The target is a bacterial PTS EIIB type-2 domain-containing protein.

Target sequence: MKKLMIMCGSGVATSTVVMGKVKQWLADEGLESQVKLYQSKVAEEVNHIDDYDIVVSTTLVPDNIKDKVINGVPLLTGMGSDQVFEEIKKEIEA

Starting antibody Fv, with heavy (HC) and light (LC) chains each numbered sequentially: VH: QVQLVQSGAEVKKPGASVKVSCKASGYTSTAYSFNWVRQAPGQGLEWMGWIWALMDITDYAQKVQGRVTMTADTSTSTAYMDLRSLRSDDTAVYYCARKVETDGSQSYYVWGQGTTVTVSS VL: DIVMTQTPLSLSVTPGQPASISCKSSQSLRRRRRSKYLYWYLQKPGQPPQLLIYEVSKRFSGVPDRFSGSGSGTDFTLKISRVEAEDVGIYYCMQPRNTRLTFGQGTKVEIK

Here is the predicted structure of the unmutated complex.
Amino acid sequence: MKKLMIMCGSGVATSTVVMGKVKQWLADEGLESQVKLYQSKVAEEVNHIDDYDIVVSTTLVPDNIKDKVINGVPLLTGMGSDQVFEEIKKEIEA
Amino acid sequence: QVQLVQSGAEVKKPGASVKVSCKASGYTSTAYSFNWVRQAPGQGLEWMGWIWALMDITDYAQKVQGRVTMTADTSTSTAYMDLRSLRSDDTAVYYCARKVETDGSQSYYVWGQGTTVTVSS
Amino acid sequence: DIVMTQTPLSLSVTPGQPASISCKSSQSLRRRRRSKYLYWYLQKPGQPPQLLIYEVSKRFSGVPDRFSGSGSGTDFTLKISRVEAEDVGIYYCMQPRNTRLTFGQGTKVEIK
């Protein structure tokens, strides 16, 4: 069971939309049983990212964790979401 | 090319405070983060904490928790470390360090030149 | 915090001979598909630490090829194939796997 964290900025509505997209994608790919999904704000999680196996951020992150986080901005915009999901799938299957 | 230039040496008495600055140049980033590391004479390197300048988010080592405040000014690309209630065992060289990335998704830390703080009665 | 343990703490080496330094971490320094989080620094007398090896085995620009890093998980090694006078100083391993950087105790390398 992999722990997947979605970090967002302060917007509640955008967090809900992103989480819905991720949940739907996990179901469509048959990955729900392999992943426990979490959601939080970047400011609350930046010092705790090692608690999770896979971390995605839909907003800016500090330099010292940038190489540990998947860029999830396309999940907000809807442009290039497939690339983000492919990155996540690779981390699930690693 | 990223460079970190720190403020000059300080001599303090026990109970005083010290504020060390660290100015970054040669690279622009909105994701500014700065680490502070110190080294007492004849001792190893000790991490003190870090700051994310954009969001003013910090984390501190337990040994200095409650006595240290890290701040930053993004307009001048300068980080500050303020250590209060100084004791003789705070005598050390204080370094700032910042992670930088290369084109190939490689990354490493750049260090300032160090600031000697001497605490003596 | 992740504890980093270096051995030995001191080496006295005849010039031209090899040296080897071990660094062990209390937790794995690997993060799935991402970079390995183990760095080696040399601190020469009176200077700040300078980077030798990043991401376990990658030499920083300008570092001679007599320096090599290896290891995985919790066990890491720095090797100097032929120690030269300019290699004198204290060697530190460092982990940046999380936001809290920790260092080994240091290994002092001297010439006999």

All structures and outcomes here are computed predictions, and none has been tested experimentally.

Design 1 makes LC p.Arg34His and LC p.Thr99Tyr in the starting antibody, where LC Arg34 forms a salt bridge with target Glu87 and LC Thr99 hydrogen bonds to target Asn47. The modelled interface deteriorates sharply. The tyrosine rests against target Asn47 and bonds to its backbone, but the histidine finds no stable partner. The lost charge pair or the added bulk may be responsible, and neither mutation is kept.

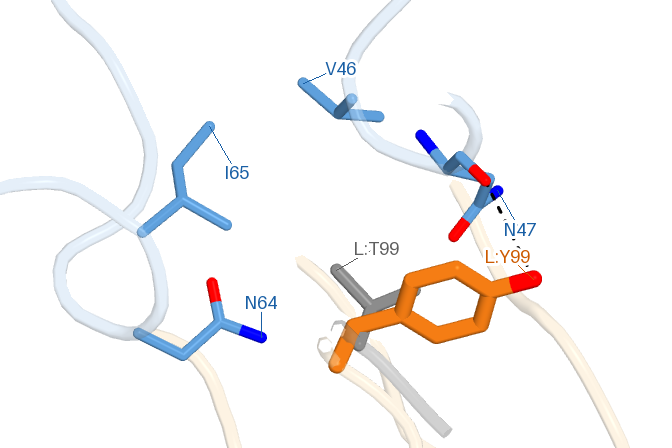
LC p.Thr99Tyr with target Val46, Asn47, Asn64 and Ile65, showing the old side chain in gray, the new one in orange and target residues in blue. In every panel, a dashed line is a polar contact in that particular model; the description keeps to bonds found in a majority of the models.

Design 2 combines HC p.Ser33Thr with LC p.Asn98Ser. HC Ser33 only grazes target Pro62, Asp63 and Asn64, while LC Asn98 lies against target Asp50. The calculation favors the pair, making this the best design so far. The threonine contacts target Pro62 and hydrogen bonds to target Asp63 through both backbone and side chain, whereas the new serine hardly reaches the target. Threonine's extra methyl group plausibly adds packing and steadies the hydroxyl, although the two mutations are not tested separately.

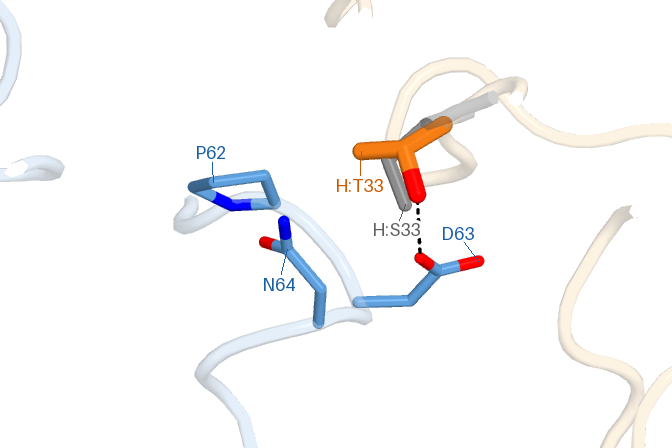
HC p.Ser33Thr beside target Pro62, Asp63 and Asn64.

Design 3 adds LC p.Arg31Asp and LC p.Ser98Arg to design 2. LC Arg31 forms a salt bridge with target Asp50 and lies along target Lys68, and LC Ser98 brushes both. The mutations are predicted to diminish binding. The new arginine takes over the bridge to target Asp50, while the aspartate retains only faint contact with target Lys68. Moving the positive charge apparently does not compensate for putting a short acidic side chain near an acidic part of the target.

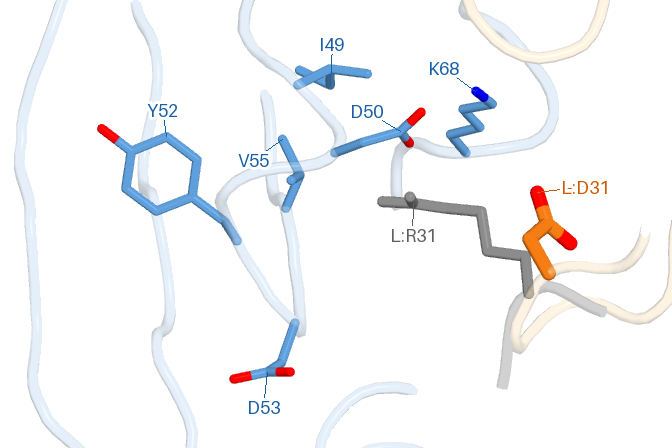
LC p.Arg31Asp with target Ile49, Asp50, Tyr52, Asp53 and Lys68.

Design 4 carries HC p.Thr33Asn and HC p.Ile57Thr. HC Thr33 engages target Pro62 and Asp63, and HC Ile57 covers Ala43 and Val46 on a target helix. This combination is strongly disfavored by the calculation. The asparagine contacts target Asn64 instead, giving up the hydrogen bonds to target Asp63, and HC Thr57 scarcely reaches target Ala43. Both a poorer fit to the loop and reduced hydrophobic cover of the helix could contribute.

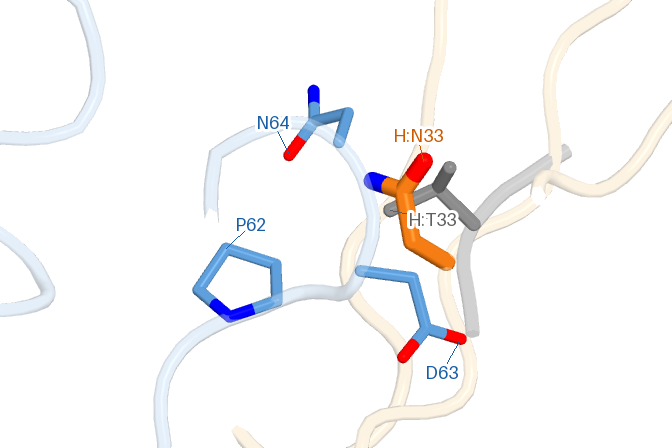
HC p.Thr33Asn next to target Pro62, Asp63 and Asn64.

Design 5 introduces LC p.Arg32Glu and LC p.Arg97Lys. LC Arg32 forms a salt bridge with target Glu91 and bonds to its backbone, but sits near the positive target Lys2. LC Arg97 pairs with target Asp50. Relative to design 2, the modelled interface deteriorates. The glutamate touches target Ala94, and the lysine bonds through its backbone to target Lys68. Neither preserves its predecessor's salt bridge, which may explain the result and suggests that lysine cannot simply stand in for arginine here.

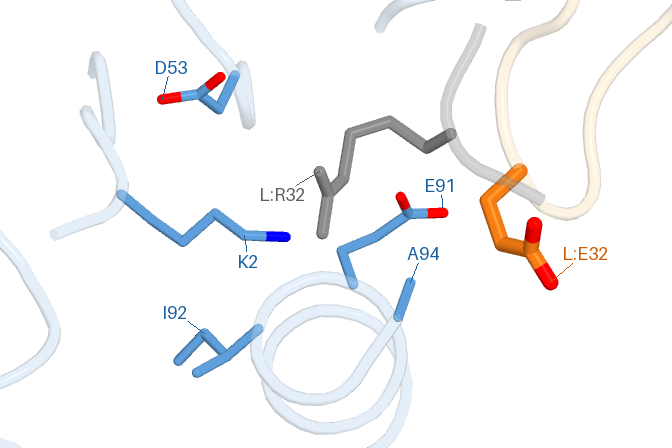
LC p.Arg32Glu among target Lys2, Asp53, Glu91, Ile92 and Ala94.

Design 6 changes two neighbors with LC p.Ser98Glu and LC p.Thr99His. In the best design so far, LC Ser98 skims target Asp50 and Lys68, and LC Thr99 rests on target Asn64. Predicted binding diminishes. The histidine hydrogen bonds to target Asn47, but the glutamate presses against target Asp50, and HC Glu101 loses its salt bridge to target Lys66. Repulsion between the adjacent carboxylates is a likely contributor.

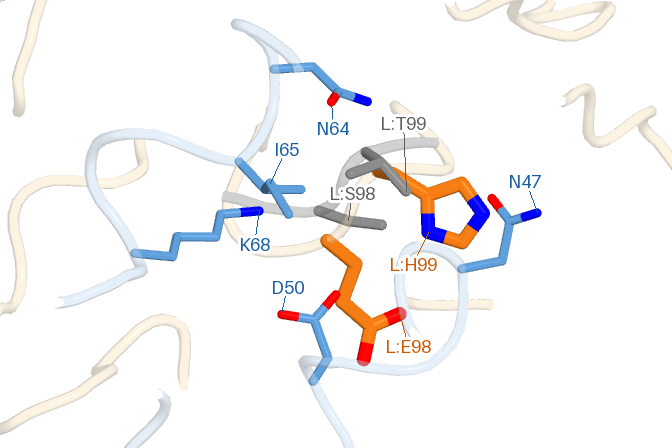
LC p.Thr99His and LC p.Ser98Glu with target Asn47, Asp50, Asn64 and Lys68.

Design 7 pairs HC p.Leu54Val with LC p.Arg33Tyr. HC Leu54 makes marginal contact with target Leu60, while LC Arg33 lies on target Lys90 and Ala94 and forms a salt bridge with target Glu91. The calculation shows no clear preference, so design 2 stays. The valine has no steady contact, and the tyrosine leans on target Glu91. Neither original side chain seems essential, though a new hydrogen bond from HC Trp50 to target Asn47 may offset a loss.

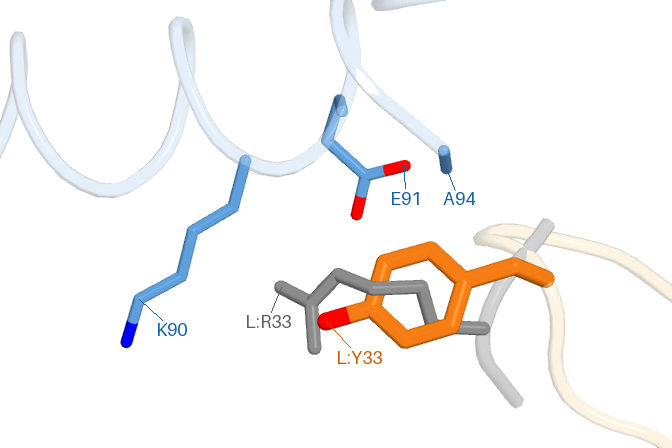
LC p.Arg33Tyr beside target Lys90, Glu91 and Ala94.

Design 8 makes LC p.Arg32Ser and LC p.Pro96Asn. LC Arg32 pairs with target Glu91 close to target Lys2, and the backbone of LC Pro96 hydrogen bonds to target Lys68. Predicted binding is essentially unchanged, and the mutations are not kept. The serine hydrogen bonds to target Glu91, and the asparagine preserves the backbone bond, which needs no particular side chain. At LC position 32, losing an attraction may be balanced by relieving a repulsion.

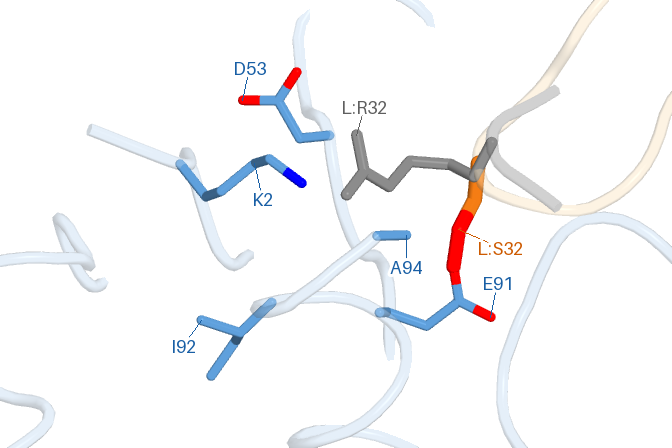
LC p.Arg32Ser near target Lys2, Glu91 and Ala94.

Design 9 combines LC p.Tyr37Asn with LC p.Pro96His. LC Tyr37 lies across target Asp67 and Lys68, and LC Pro96 bonds to the same lysine through its backbone. A large deterioration of the modelled interface follows. The histidine keeps that bond and adds one from its side chain, but the asparagine makes only glancing contact. Loss of the tyrosine's broad aromatic surface is a plausible cause, although a cost from the histidine cannot be excluded.

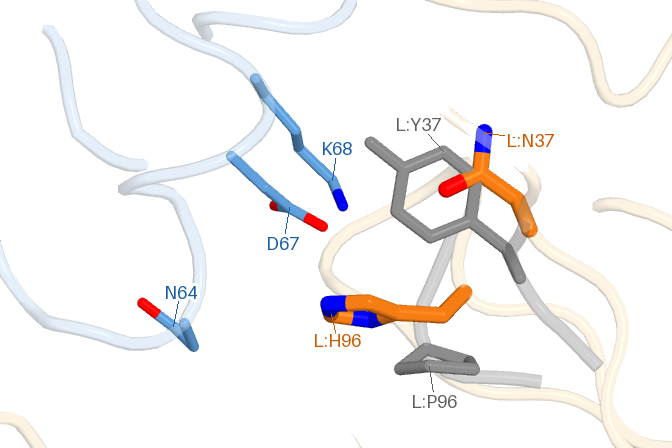
LC p.Pro96His and LC p.Tyr37Asn with target Asn64, Asp67 and Lys68.

Design 10 carries HC p.Trp52Met and LC p.Tyr37Asn. HC Trp52 spans a hydrophobic patch of target Val42, Leu60, Val61 and Pro62, while LC Tyr37 covers target Asp67 and Lys68. Binding is predicted to diminish greatly. The methionine reaches only target Pro62, and the asparagine has no lasting contact. A narrow, flexible side chain probably cannot cover the patch as an indole ring does, but with both aromatics removed together, the share of each is unknown.

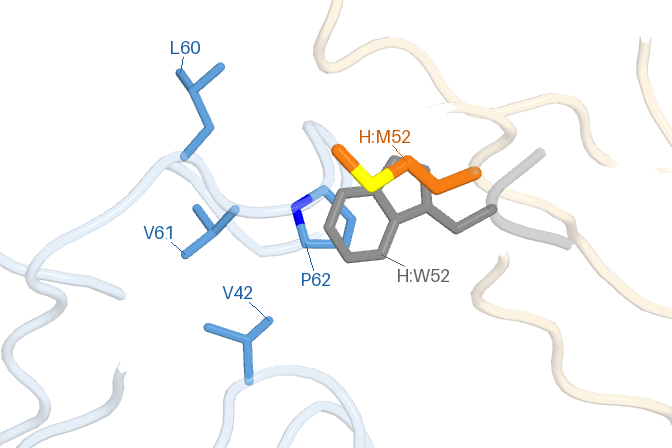
HC p.Trp52Met with target Val42, Leu60, Val61 and Pro62.

Design 11 introduces HC p.Ile57Leu and LC p.Arg32Ser. HC Ile57 sits on target Ala43 and Val46, and LC Arg32 pairs with target Glu91. The calculation disfavors this design. The serine again hydrogen bonds to target Glu91, while the leucine holds target Ala43 but loses target Val46. Because the same serine is tolerated in design 8, suspicion falls on the leucine, whose different branching may fit the helix less well.

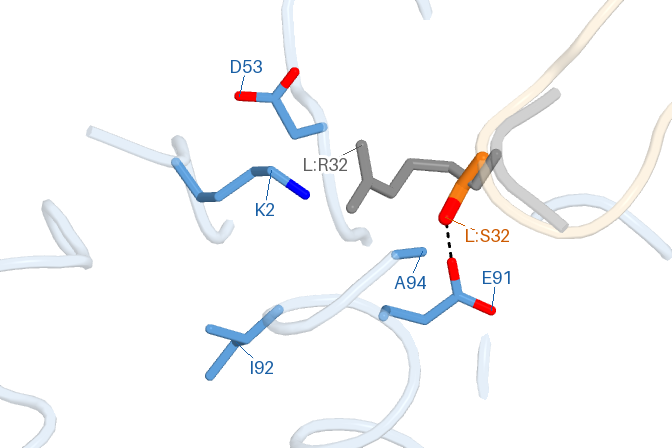
LC p.Arg32Ser among target Lys2, Asp53, Glu91, Ile92 and Ala94.

Design 12 makes LC p.Arg32Gly and LC p.Arg33Gly. Both arginines form salt bridges with target Glu91, and the second also touches target Lys90 and Ala94. The modelled interface holds about level, leaving design 2 in place. LC Gly32 has little contact, but the backbone of LC Gly33 hydrogen bonds to target Glu91, and LC Arg34 settles against target Lys68. These salt bridges appear to offer little net benefit, perhaps because ordering and desolvating long charged side chains is costly.

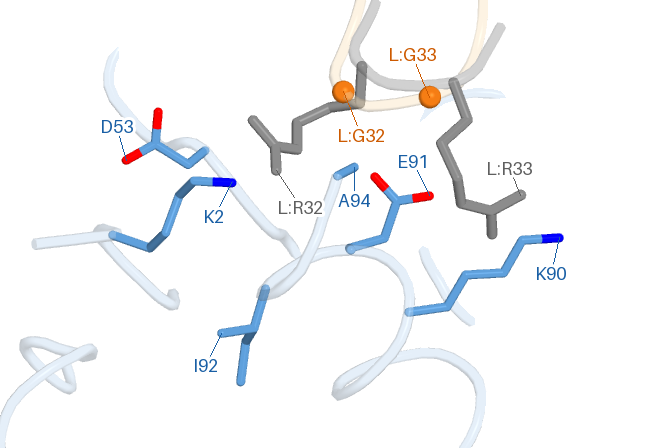
LC p.Arg32Gly and LC p.Arg33Gly near target Lys2, Lys90, Glu91 and Ala94.

Design 13 pairs HC p.Thr33Asn with LC p.Arg97Tyr. HC Thr33 contacts target Pro62 and bonds to target Asp63, and LC Arg97 forms a salt bridge with target Asp50. The calculation heavily disfavors the result. The asparagine again shifts to target Asn64, and the tyrosine offers a backbone bond to target Lys68 in place of the bridge. The parallel with design 4 suggests that asparagine suits HC position 33 poorly, though it has a companion mutation each time.

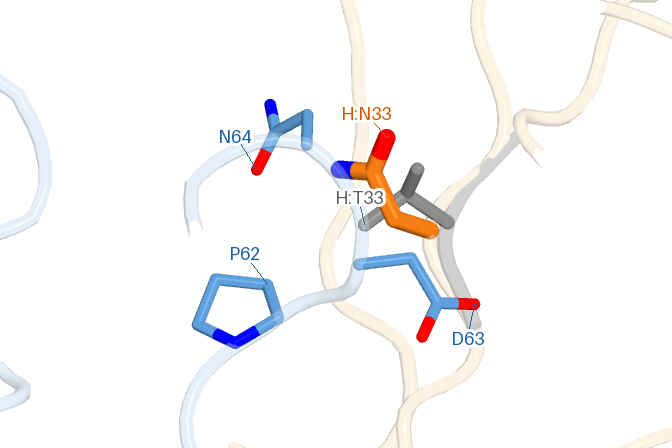
HC p.Thr33Asn with target Pro62, Asp63 and Asn64.

Design 14 combines LC p.Tyr37Gly with LC p.Ser98Thr. LC Tyr37 rests on target Asp67 and Lys68, while LC Ser98 lightly touches target Asp50 and Lys68. Compared with the best design so far, predicted binding diminishes. The threonine remains as peripheral as the serine, and the glycine makes no stable contact. The missing ring is the likelier cause, in line with designs 9 and 10.

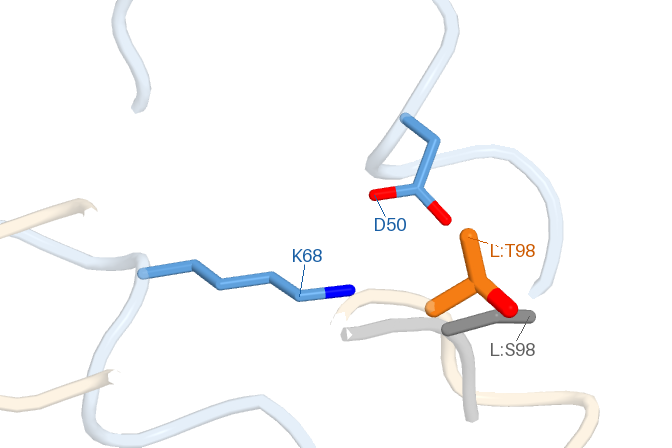
LC p.Ser98Thr beside target Asp50 and Lys68.

Design 15 introduces LC p.Arg32Gly and LC p.Arg33Thr. Both arginines pair with target Glu91, the first near target Lys2 and the second against target Lys90 and Ala94. The modelled interface improves, and both mutations are kept. The glycine hardly touches the target, while the threonine nestles against target Lys90 and Glu91, bonding to the glutamate through backbone and side chain. LC Arg34 also bonds to the backbone of target Lys68. Design 12 differs only in having glycine at LC position 33, so the gain points to threonine in this setting, probably through its compact packing and hydroxyl group.

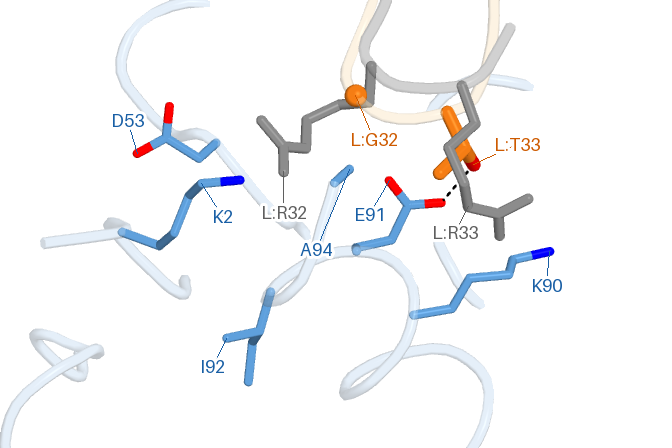
LC p.Arg33Thr and LC p.Arg32Gly near target Lys2, Lys90, Glu91 and Ala94.

Design 15 is the best overall, carrying HC p.Ser33Thr together with LC p.Arg32Gly, p.Arg33Thr and p.Asn98Ser. The calculation strongly favors it over the starting antibody, and its interface is predicted with confidence.

Its sequence: VH: QVQLVQSGAEVKKPGASVKVSCKASGYTSTAYTFNWVRQAPGQGLEWMGWIWALMDITDYAQKVQGRVTMTADTSTSTAYMDLRSLRSDDTAVYYCARKVETDGSQSYYVWGQGTTVTVSS VL: DIVMTQTPLSLSVTPGQPASISCKSSQSLRRGTRSKYLYWYLQKPGQPPQLLIYEVSKRFSGVPDRFSGSGSGTDFTLKISRVEAEDVGIYYCMQPRSTRLTFGQGTKVEIK

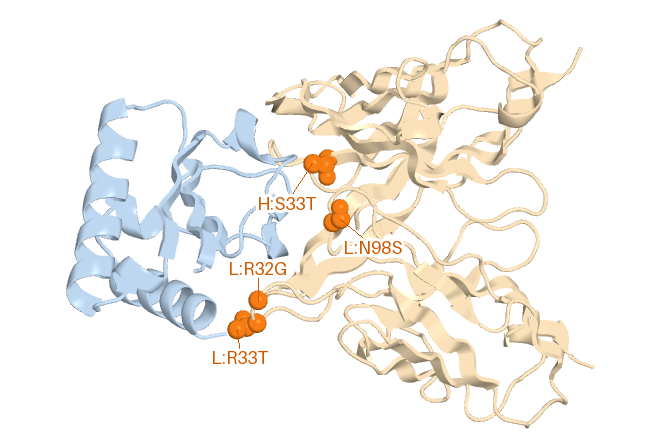
The whole final complex, with the target in pale blue, the binder in pale orange and side chains that differ from the start as orange spheres.

Against this target, the predictions favor broad hydrophobic cover from the heavy chain. HC Trp52 spans target Val42 and Leu60 to Pro62, HC Trp50 meets target Val46, Pro62 and Asn64, and the beta-branched HC Ile57 fits target Ala43 and Val46. A small hydroxyl-bearing residue, HC Thr33, suits target Asp63. Complementary charges surround this core, with HC Arg98, Lys99 and Glu101 facing target Asp63, Asp67 and Lys66 respectively, although these charges and HC Trp50 are never varied.

On the light chain, the predictions favor arginines at positions 31 and 97 for target Asp50, plus tyrosine at 37 and a backbone hydrogen bond from 96 for target Lys68. Near target Glu91, LC Gly32 and Thr33 are preferred to arginines. The changes to avoid, inferred from paired mutations, are shrinking HC Trp52 or LC Tyr37, replacing HC Ile57, putting asparagine at HC position 33, and removing arginines or adding acidic side chains beside target Asp50.